Interviewer: The surface this nanobody covers, on a thioredoxin from Bacteroidota, takes in a strand, a helix and the C-terminal tail. Both chains are numbered sequentially, without an antibody scheme.

The target is: MQNVFSYADFSQKMEGHDRVALLIHNPENEFSRCAFRSITEALHLSQTISVFIADVSQVRDIHSVYRIENEPSLLLFVKGELVNVVEGCHESDYFKAMMDHGLSGKN

The starting binder is: QVQLQESGGGLVQAGGSLRLSCVASGRTDGISNMVWFRQAPGKERKFVAAIFDTTPYDAESVKGRFTISRDNAKNTVHLQMNSLKPEDTAVYYCHSFLRASRRHYWGKGTQVTVSS

Here is the predicted structure of the unmutated complex.
């Protein structure tokens, strides 16, 4: 997972990627560490998505843009548009399902 | 705003079946993903099954026993639960994230109790 340091940094790094995930992460939070491990496991099973990480101790300007209230949150983007948000820790099969399928842009 | 309502829970003996329904009402345009979670007493909510548009996906713990499906009208999702075990005892919640509002919506849950 690649670190981002601001909303502007994330926006620039997201350019040129069709499918993007951003993990809003608090390393002092047990649920956030749990989600980090589970997402890492899910990525070994699927590598079709670019994943970035924002440490909330260093990055807070992303929260208001996407109305993020909780850590951990995994934000899913298609062509720069937010299409889904996954809150909390889950088993790797749920994160894999969301990264593989939760990016469908259907209305 | 959207409202999700679960139904179909109840008491059933091990080996039995139940069919849960989740009906979405309100401004339901743009709902493409519907997810079932369950929460046993004293435990965290856990993923059970999801449907992404028409594509189902099951948790390993229920694979082969539960089937998620969506009605043709697309505002109702079902969870067919077969070969039920006492370990399936939980409150079952349906959930959706709507991209237009960027909000999470949860139903109030339906109790499933599986006796031995």
């Amino acid at each position: 997972m690649q670190n981002v340091f601001s909303y502007a940094d994330f926006s620039q790094k997201m350019e040129g990627h069709d499918r993007v995930a951003l993990l809003i992460h608090n390393p002092e939070n047990e649920f956030s560490r749990c989600a980090f491990r589970s997402i890492t496991e899910a990525l070994h099973l699927s590598q079709t998505i670019s994943v970035f990480i924002a440490d909330v101790s260093q990055v807070r300007d992303i929260h208001s843009v996407y109305r993020i209230e909780n850590e951990p949150s995994l934000l899913l983007f298609v062509k720069g548009e937010l299409v889904n948000v996954v809150e909390g820790c889950h088993e790797s099969d749920y994160f894999k399902a969301m990264m593989d399928h939760g990016l469908s842009g259907k209305n | 705003q959207v409202q999700l309502q679960e139904s179909g829970g109840g008491l059933v003996q091990a080996g039995g079946s139940l069919r849960l329904s989740c009906v979405a009402s309100g401004r339901t345009d743009g709902i493409s993903n519907m997810v079932w979670f369950r929460q046993a007493p004293g435990k965290e909510r856990k993923f059970v099954a999801a449907i992404f548009d028409t594509t189902p996906y099951d948790a390993e713990s229920v694979k082969g026993r539960f089937t998620i499906s969506r009605d043709n009208a697309k505002n109702t999702v079902h969870l067919q639960m077969n070969s039920l075990k006492p370990e399936d005892t939980a409150v079952y919640y349906c959930h959706s994230f709507l991209r237009a509002s960027r909000r999470h919506y949860w139903g109030k849950g339906t109790q499933v109790t599986v006796s031995s």

What sits where?

Designer: The binder's CDR3 lies along target L82 to V85, its framework meets target H90, D93 and Y94, and CDR2 covers target A97, M98 and H101. All structures and outcomes here are computed, and none is measured. Each mutant is compared with the reference, the best design so far.

Interviewer: Is binding better after S to T at position 32 and R to M at position 102?

Designer: In CDR1, S32 hydrogen-bonds to the backbone of target K106; in CDR3, R102 rests against target L82. Better, yes, by prediction, and this mutant becomes the reference. T32 only grazes target S104, M102 keeps L82, and binder R99 loses its bond to target G105. Methionine may suit the greasy leucine, but neither mutation is isolated.

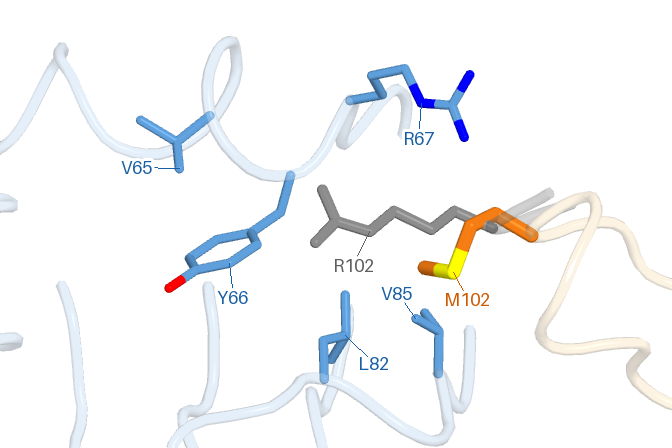
R to M at position 102 near target Y66, R67 and L82, with the old side chain gray, the new orange and target residues blue. Each close-up shows one of several predicted models, with close polar atoms joined by dashes; the discussion ignores those that don't recur across predictions.

Interviewer: Would Y to H at position 57 and R to K at position 99 leave binding unaffected?

Designer: Y57, in CDR2, touches target A97; R99, in CDR3, contacts target V83 and forms a salt bridge with E81. No, predicted binding drops sharply. No reliable placement emerges, so contacts can't explain it.

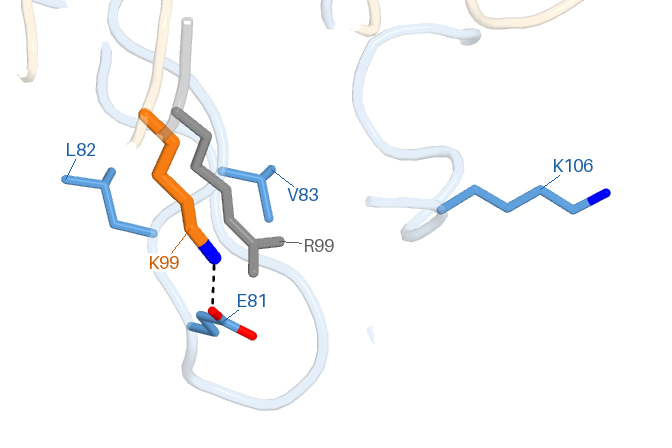
R to K at position 99, near target E81 and V83.

Interviewer: Would N to P at position 33 with F to Y at position 97 mature affinity?

Designer: N33, in CDR1, brushes target N84 and M98; F97, in CDR3, lies across target V83, N84 and V85. No, it erodes predicted affinity. Y97 keeps those partners, but the binder shifts, its F52 leaving target G102 and its M102 leaving target L82. Proline's rigid backbone might distort CDR1.

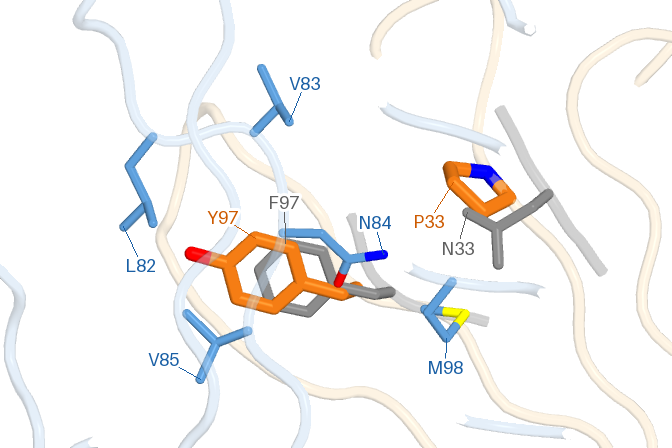
F to Y at position 97 and N to P at position 33, with target V83 to V85 and M98.

Interviewer: Do T to N at position 32 and M to R at position 102 hurt or help?

Designer: T32 skims target S104, and M102 leans on target L82. They hurt badly in the model. N32 reaches target N107 and R102 still meets L82, so the contacts offer no clear cause.

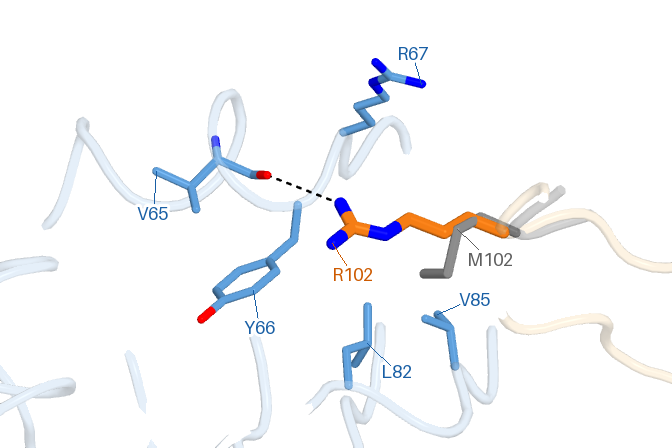
M to R at position 102, near target Y66, R67 and L82.

Interviewer: What's the effect of F to W at position 52 with F to L at position 97?

Designer: F52, in CDR2, nestles among target A97, M98, H101 and G102, while F97 covers the target strand. The predicted effect is strongly negative, with no trustworthy bound arrangement. Tryptophan may be too bulky, leucine too small, or both.

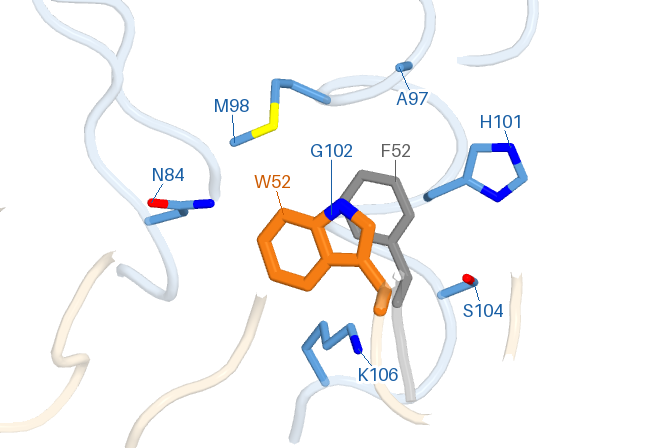
F to W at position 52, beside target A97, M98, H101 and G102.

Interviewer: Suppose F to Y at position 97 comes alone. What happens?

Designer: F97 spans target V83 to V85. Little change is predicted, and the reference stays. Y97 holds the same residues, while binder M102 trades target L82 for Y66. The hydroxyl seems tolerated, which points to the proline, alone or in combination, for that earlier loss.

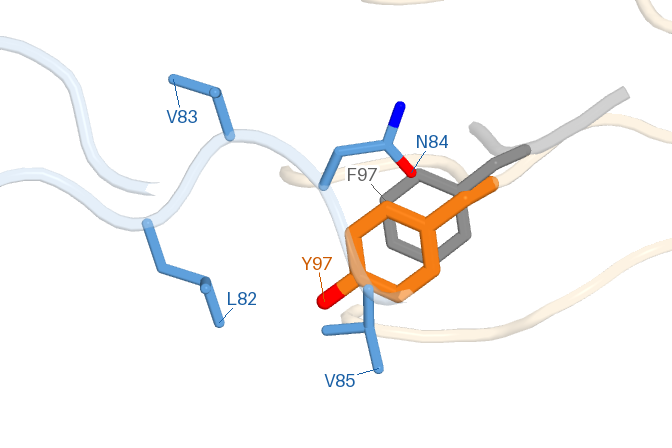
F to Y at position 97, along target L82 to V85.

Interviewer: Is binding better after F to R at position 52, or not?

Designer: That ring sits against the target helix at A97, M98 and H101. It's predicted to be far worse, and the binder finds no convincing position. A flexible, charged side chain probably can't replace a ring on this largely nonpolar patch.

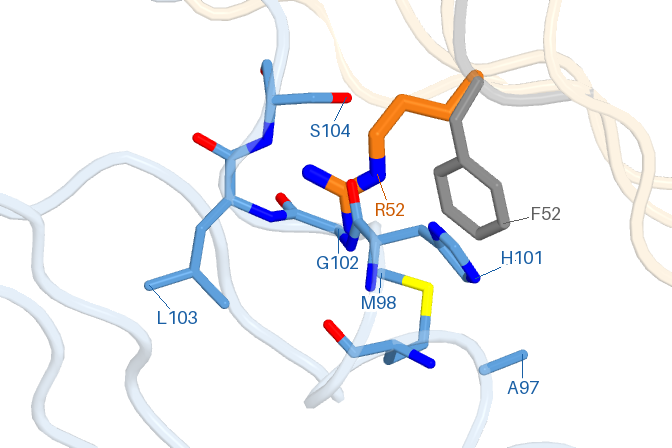
F to R at position 52, laid onto the reference's pose near target A97, M98 and H101.

Interviewer: Is it true that T to S at position 32 and F to L at position 97 leave binding unaffected?

Designer: T32 lightly meets target S104, and F97 covers target V83 to V85. No, modelled binding falls steeply. S32 just brushes target V83 and N84, and L97 retains only N84. Losing the ring's hold on the valines is a plausible cause, though serine may contribute.

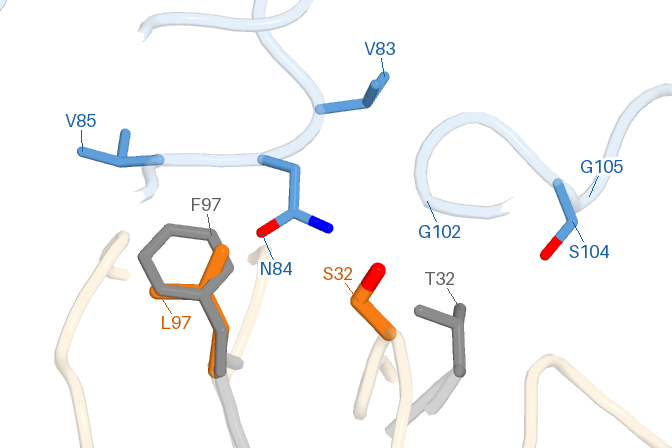
F to L at position 97 and T to S at position 32, with target V83 to V85 and S104.

Interviewer: Are F to N at position 52 and F to W at position 97 affinity-maturing?

Designer: These phenylalanines cover the target's helix and strand, respectively. No, computed affinity erodes severely. N52 hydrogen-bonds to the backbone of target H101 but gives up A97, M98 and G102. W97 adds target L82, while binder R99 and M102 lose their packing against the strand. Either an uncovered helix or a crowded CDR3 could be responsible.

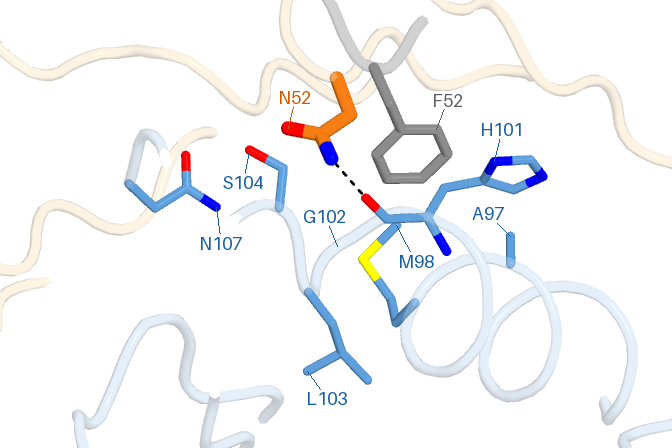
F to N at position 52, near target A97, M98 and H101.

Interviewer: Say whether F to R at position 97 with R to K at position 99 hurts or helps.

Designer: Both old residues touch target V83, and R99 pairs with target E81. It hurts greatly, by prediction, leaving no dependable pose. Charge over the strand's valines is probably unwelcome, and the shorter lysine may pair less well.

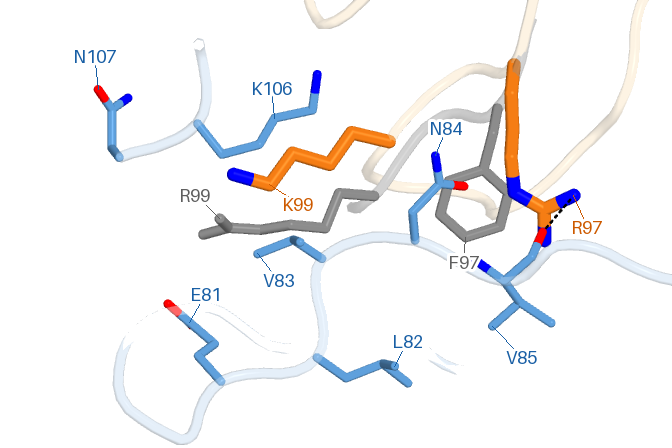
F to R at position 97 and R to K at position 99, along target E81 to V85.

Interviewer: And the effect of Y to F at position 57?

Designer: Y57 rests on target A97. Negative, the model says. F57 still touches that alanine, so the contacts don't reveal why the hydroxyl matters.

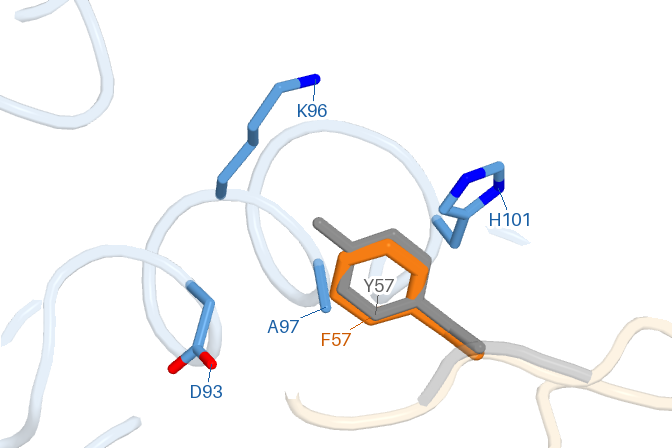
Y to F at position 57, near target A97 and H101.

Interviewer: Suppose the binder gets F to I at position 97 and H to L at position 104?

Designer: F97 spans target V83 to V85; H104, also in CDR3, touches V85 and hydrogen-bonds to its backbone. Binding is expected to weaken. I97 loses target V83, and L104 meets target E87 instead of V85. Leucine's side chain can't make that hydrogen bond, which may compound the loss of the ring.

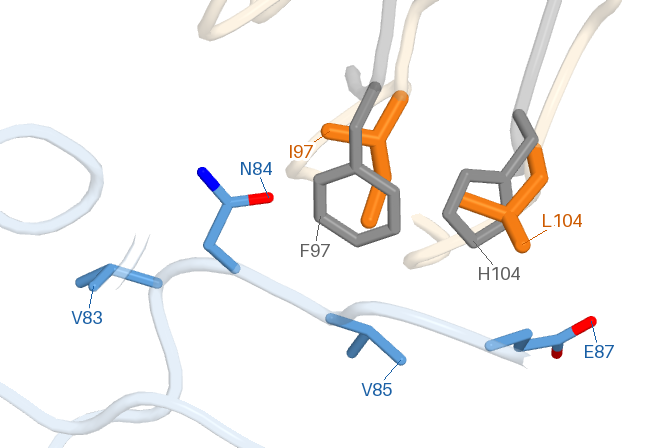
F to I at position 97 and H to L at position 104, with target V83, V85 and E87.

Interviewer: Is binding better after Y to I at position 57?

Designer: The tyrosine's partner is target A97. Yes, predicted binding is better, and this becomes the reference. I57 contacts both A97 and H101 on the target. Its compact, branched shape may fit the helix better, since tyrosine also reaches H101 in some mutants that show no gain.

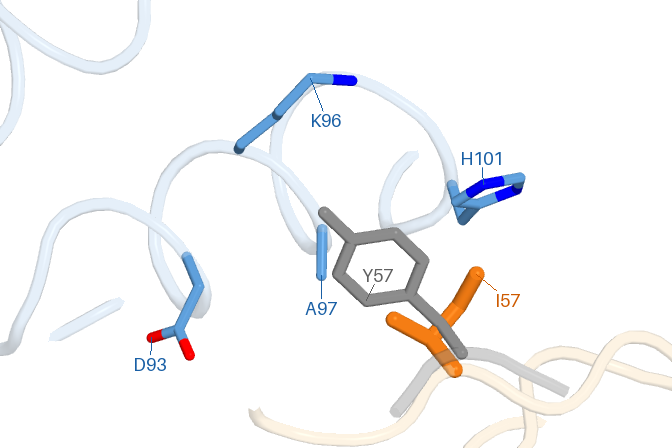
Y to I at position 57, near target A97 and H101.

Interviewer: Would F to I at position 97 and R to D at position 99 leave binding as it is?

Designer: F97 now touches target N84 and V85; R99 touches target V83 and sits near the similarly charged K106. No, computed binding plunges, and the binder's placement becomes uncertain. Aspartate might be repelled by target E81, but the missing ring could matter as much.

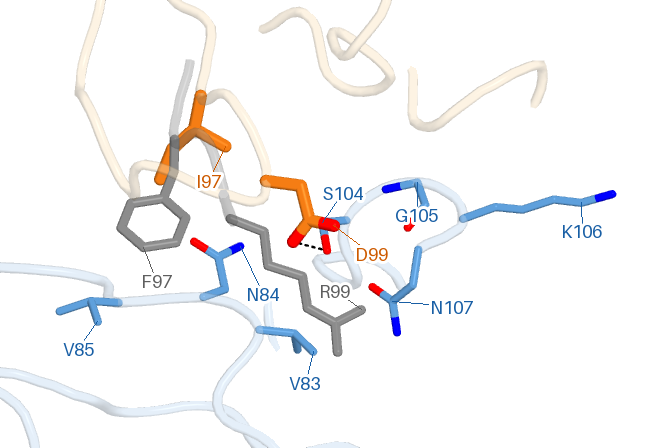
R to D at position 99 and F to I at position 97, with target V83 to V85 and K106.

Interviewer: Do T to I at position 55 and I to F at position 57 mature affinity?

Designer: T55, in CDR2, grazes target H101, and I57 bridges target A97 and H101. No, predicted affinity erodes heavily. I55 remains marginal, while F57 loses H101. That fits phenylalanine's earlier showing here, without clearing the other mutation.

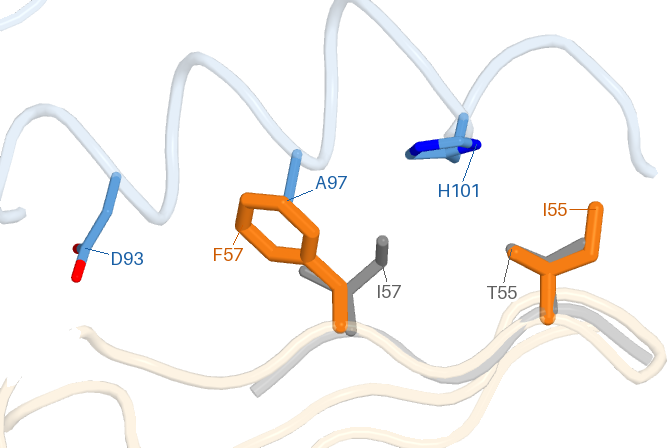
I to F at position 57 and T to I at position 55, near target D93, A97 and H101.

Interviewer: Does F to Y at position 97 with S to E at position 101 hurt or help?

Designer: F97 meets target N84 and V85, while S101, in CDR3, has no lasting partner. It helps in the prediction, and both mutations join the reference. Y97 adds target V83, the E101 backbone hydrogen-bonds to target R67, and binder M102 gains target Y66 and R67. Binder R103 also nears R67, a repulsion the glutamate may soften. Tyrosine alone is neutral in the earlier reference, so glutamate or the combination probably matters.

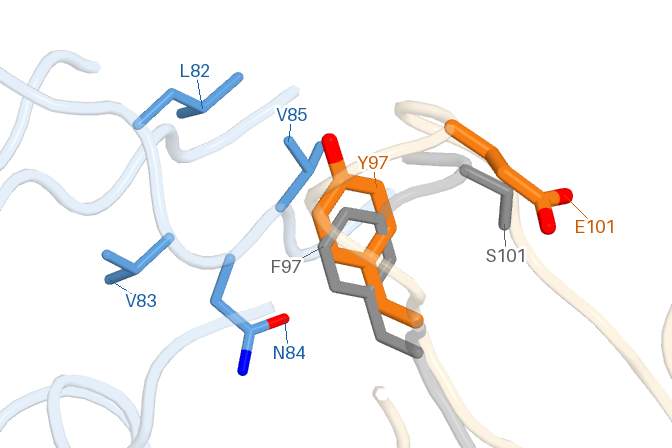
F to Y at position 97 and S to E at position 101, with target L82 to V85.

Interviewer: What's the effect of V to R at position 35 with R to W at position 103?

Designer: V35, in CDR1, sits against target Y94; R103, in CDR3, lies against target R67. Very negative, as modelled, with no credible docking. Arginine may not fit beside Y94, though tryptophan's share is unknown.

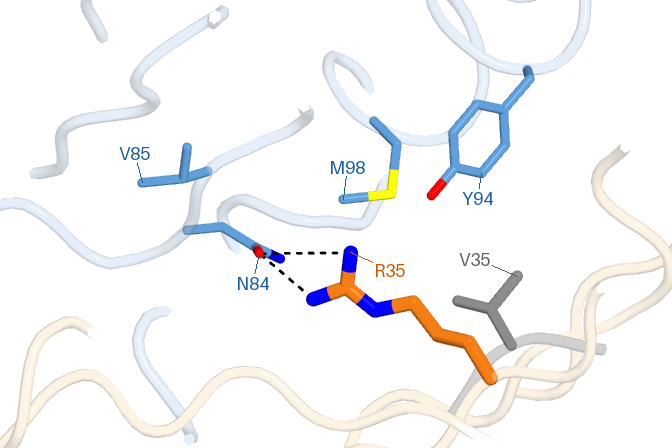
V to R at position 35, near target Y94 and M98.

Interviewer: Suppose V to L at position 35 is introduced. What happens to binding?

Designer: Again, the valine touches target Y94. Binding is expected to weaken greatly. L35 keeps Y94, but binder F37, F47 and I57 lose target H90, D93 and A97, respectively. The larger side chain seems to wedge the surfaces apart.

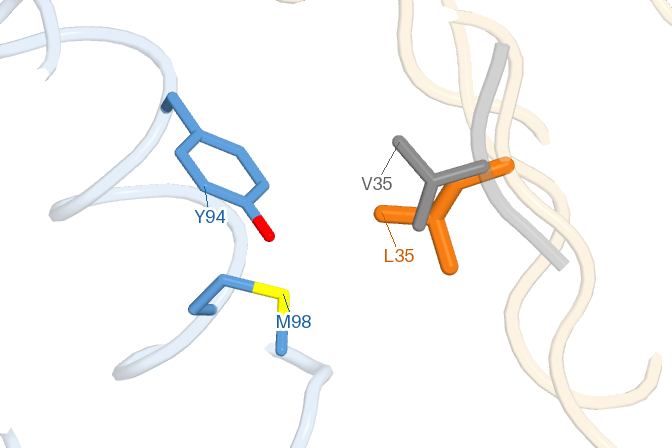
V to L at position 35, beside target Y94 and M98.

Interviewer: Which design is best overall?

Designer: The one carrying T32, I57, Y97, E101 and M102. It is predicted to bind far better than the start, with a confidently modelled interface.

Its sequence is: QVQLQESGGGLVQAGGSLRLSCVASGRTDGITNMVWFRQAPGKERKFVAAIFDTTPIDAESVKGRFTISRDNAKNTVHLQMNSLKPEDTAVYYCHSYLRAEMRHYWGKGTQVTVSS

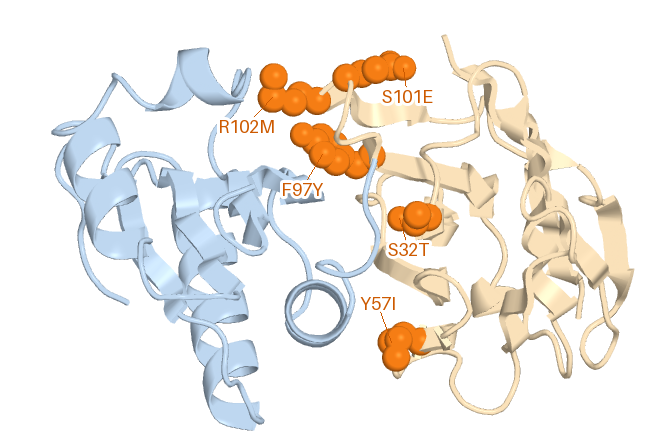
The final complex, with the target pale blue, the binder pale orange and side chains that differ from the start as orange spheres.

Interviewer: So what does this target want from a binder?

Designer: On the target helix, the predictions favor closely fitted nonpolar side chains: a small valine at binder position 35 against target Y94, phenylalanine at 52 over target A97, M98 and H101, and isoleucine at 57 alongside. Binder F37 and F47 also meet Y94, though neither is varied.

Along the target strand, they favor phenylalanine or tyrosine at binder position 97. With less certainty, because these positions only change in pairs, they favor arginine at 99 near target E81, histidine at 104 on target V85, glutamate at 101 and methionine at 102 by target R67, and threonine at 32 by the tail.

They argue against extra bulk at binder position 35, polar replacements at 52, phenylalanine at 57, and aliphatic or charged side chains at 97.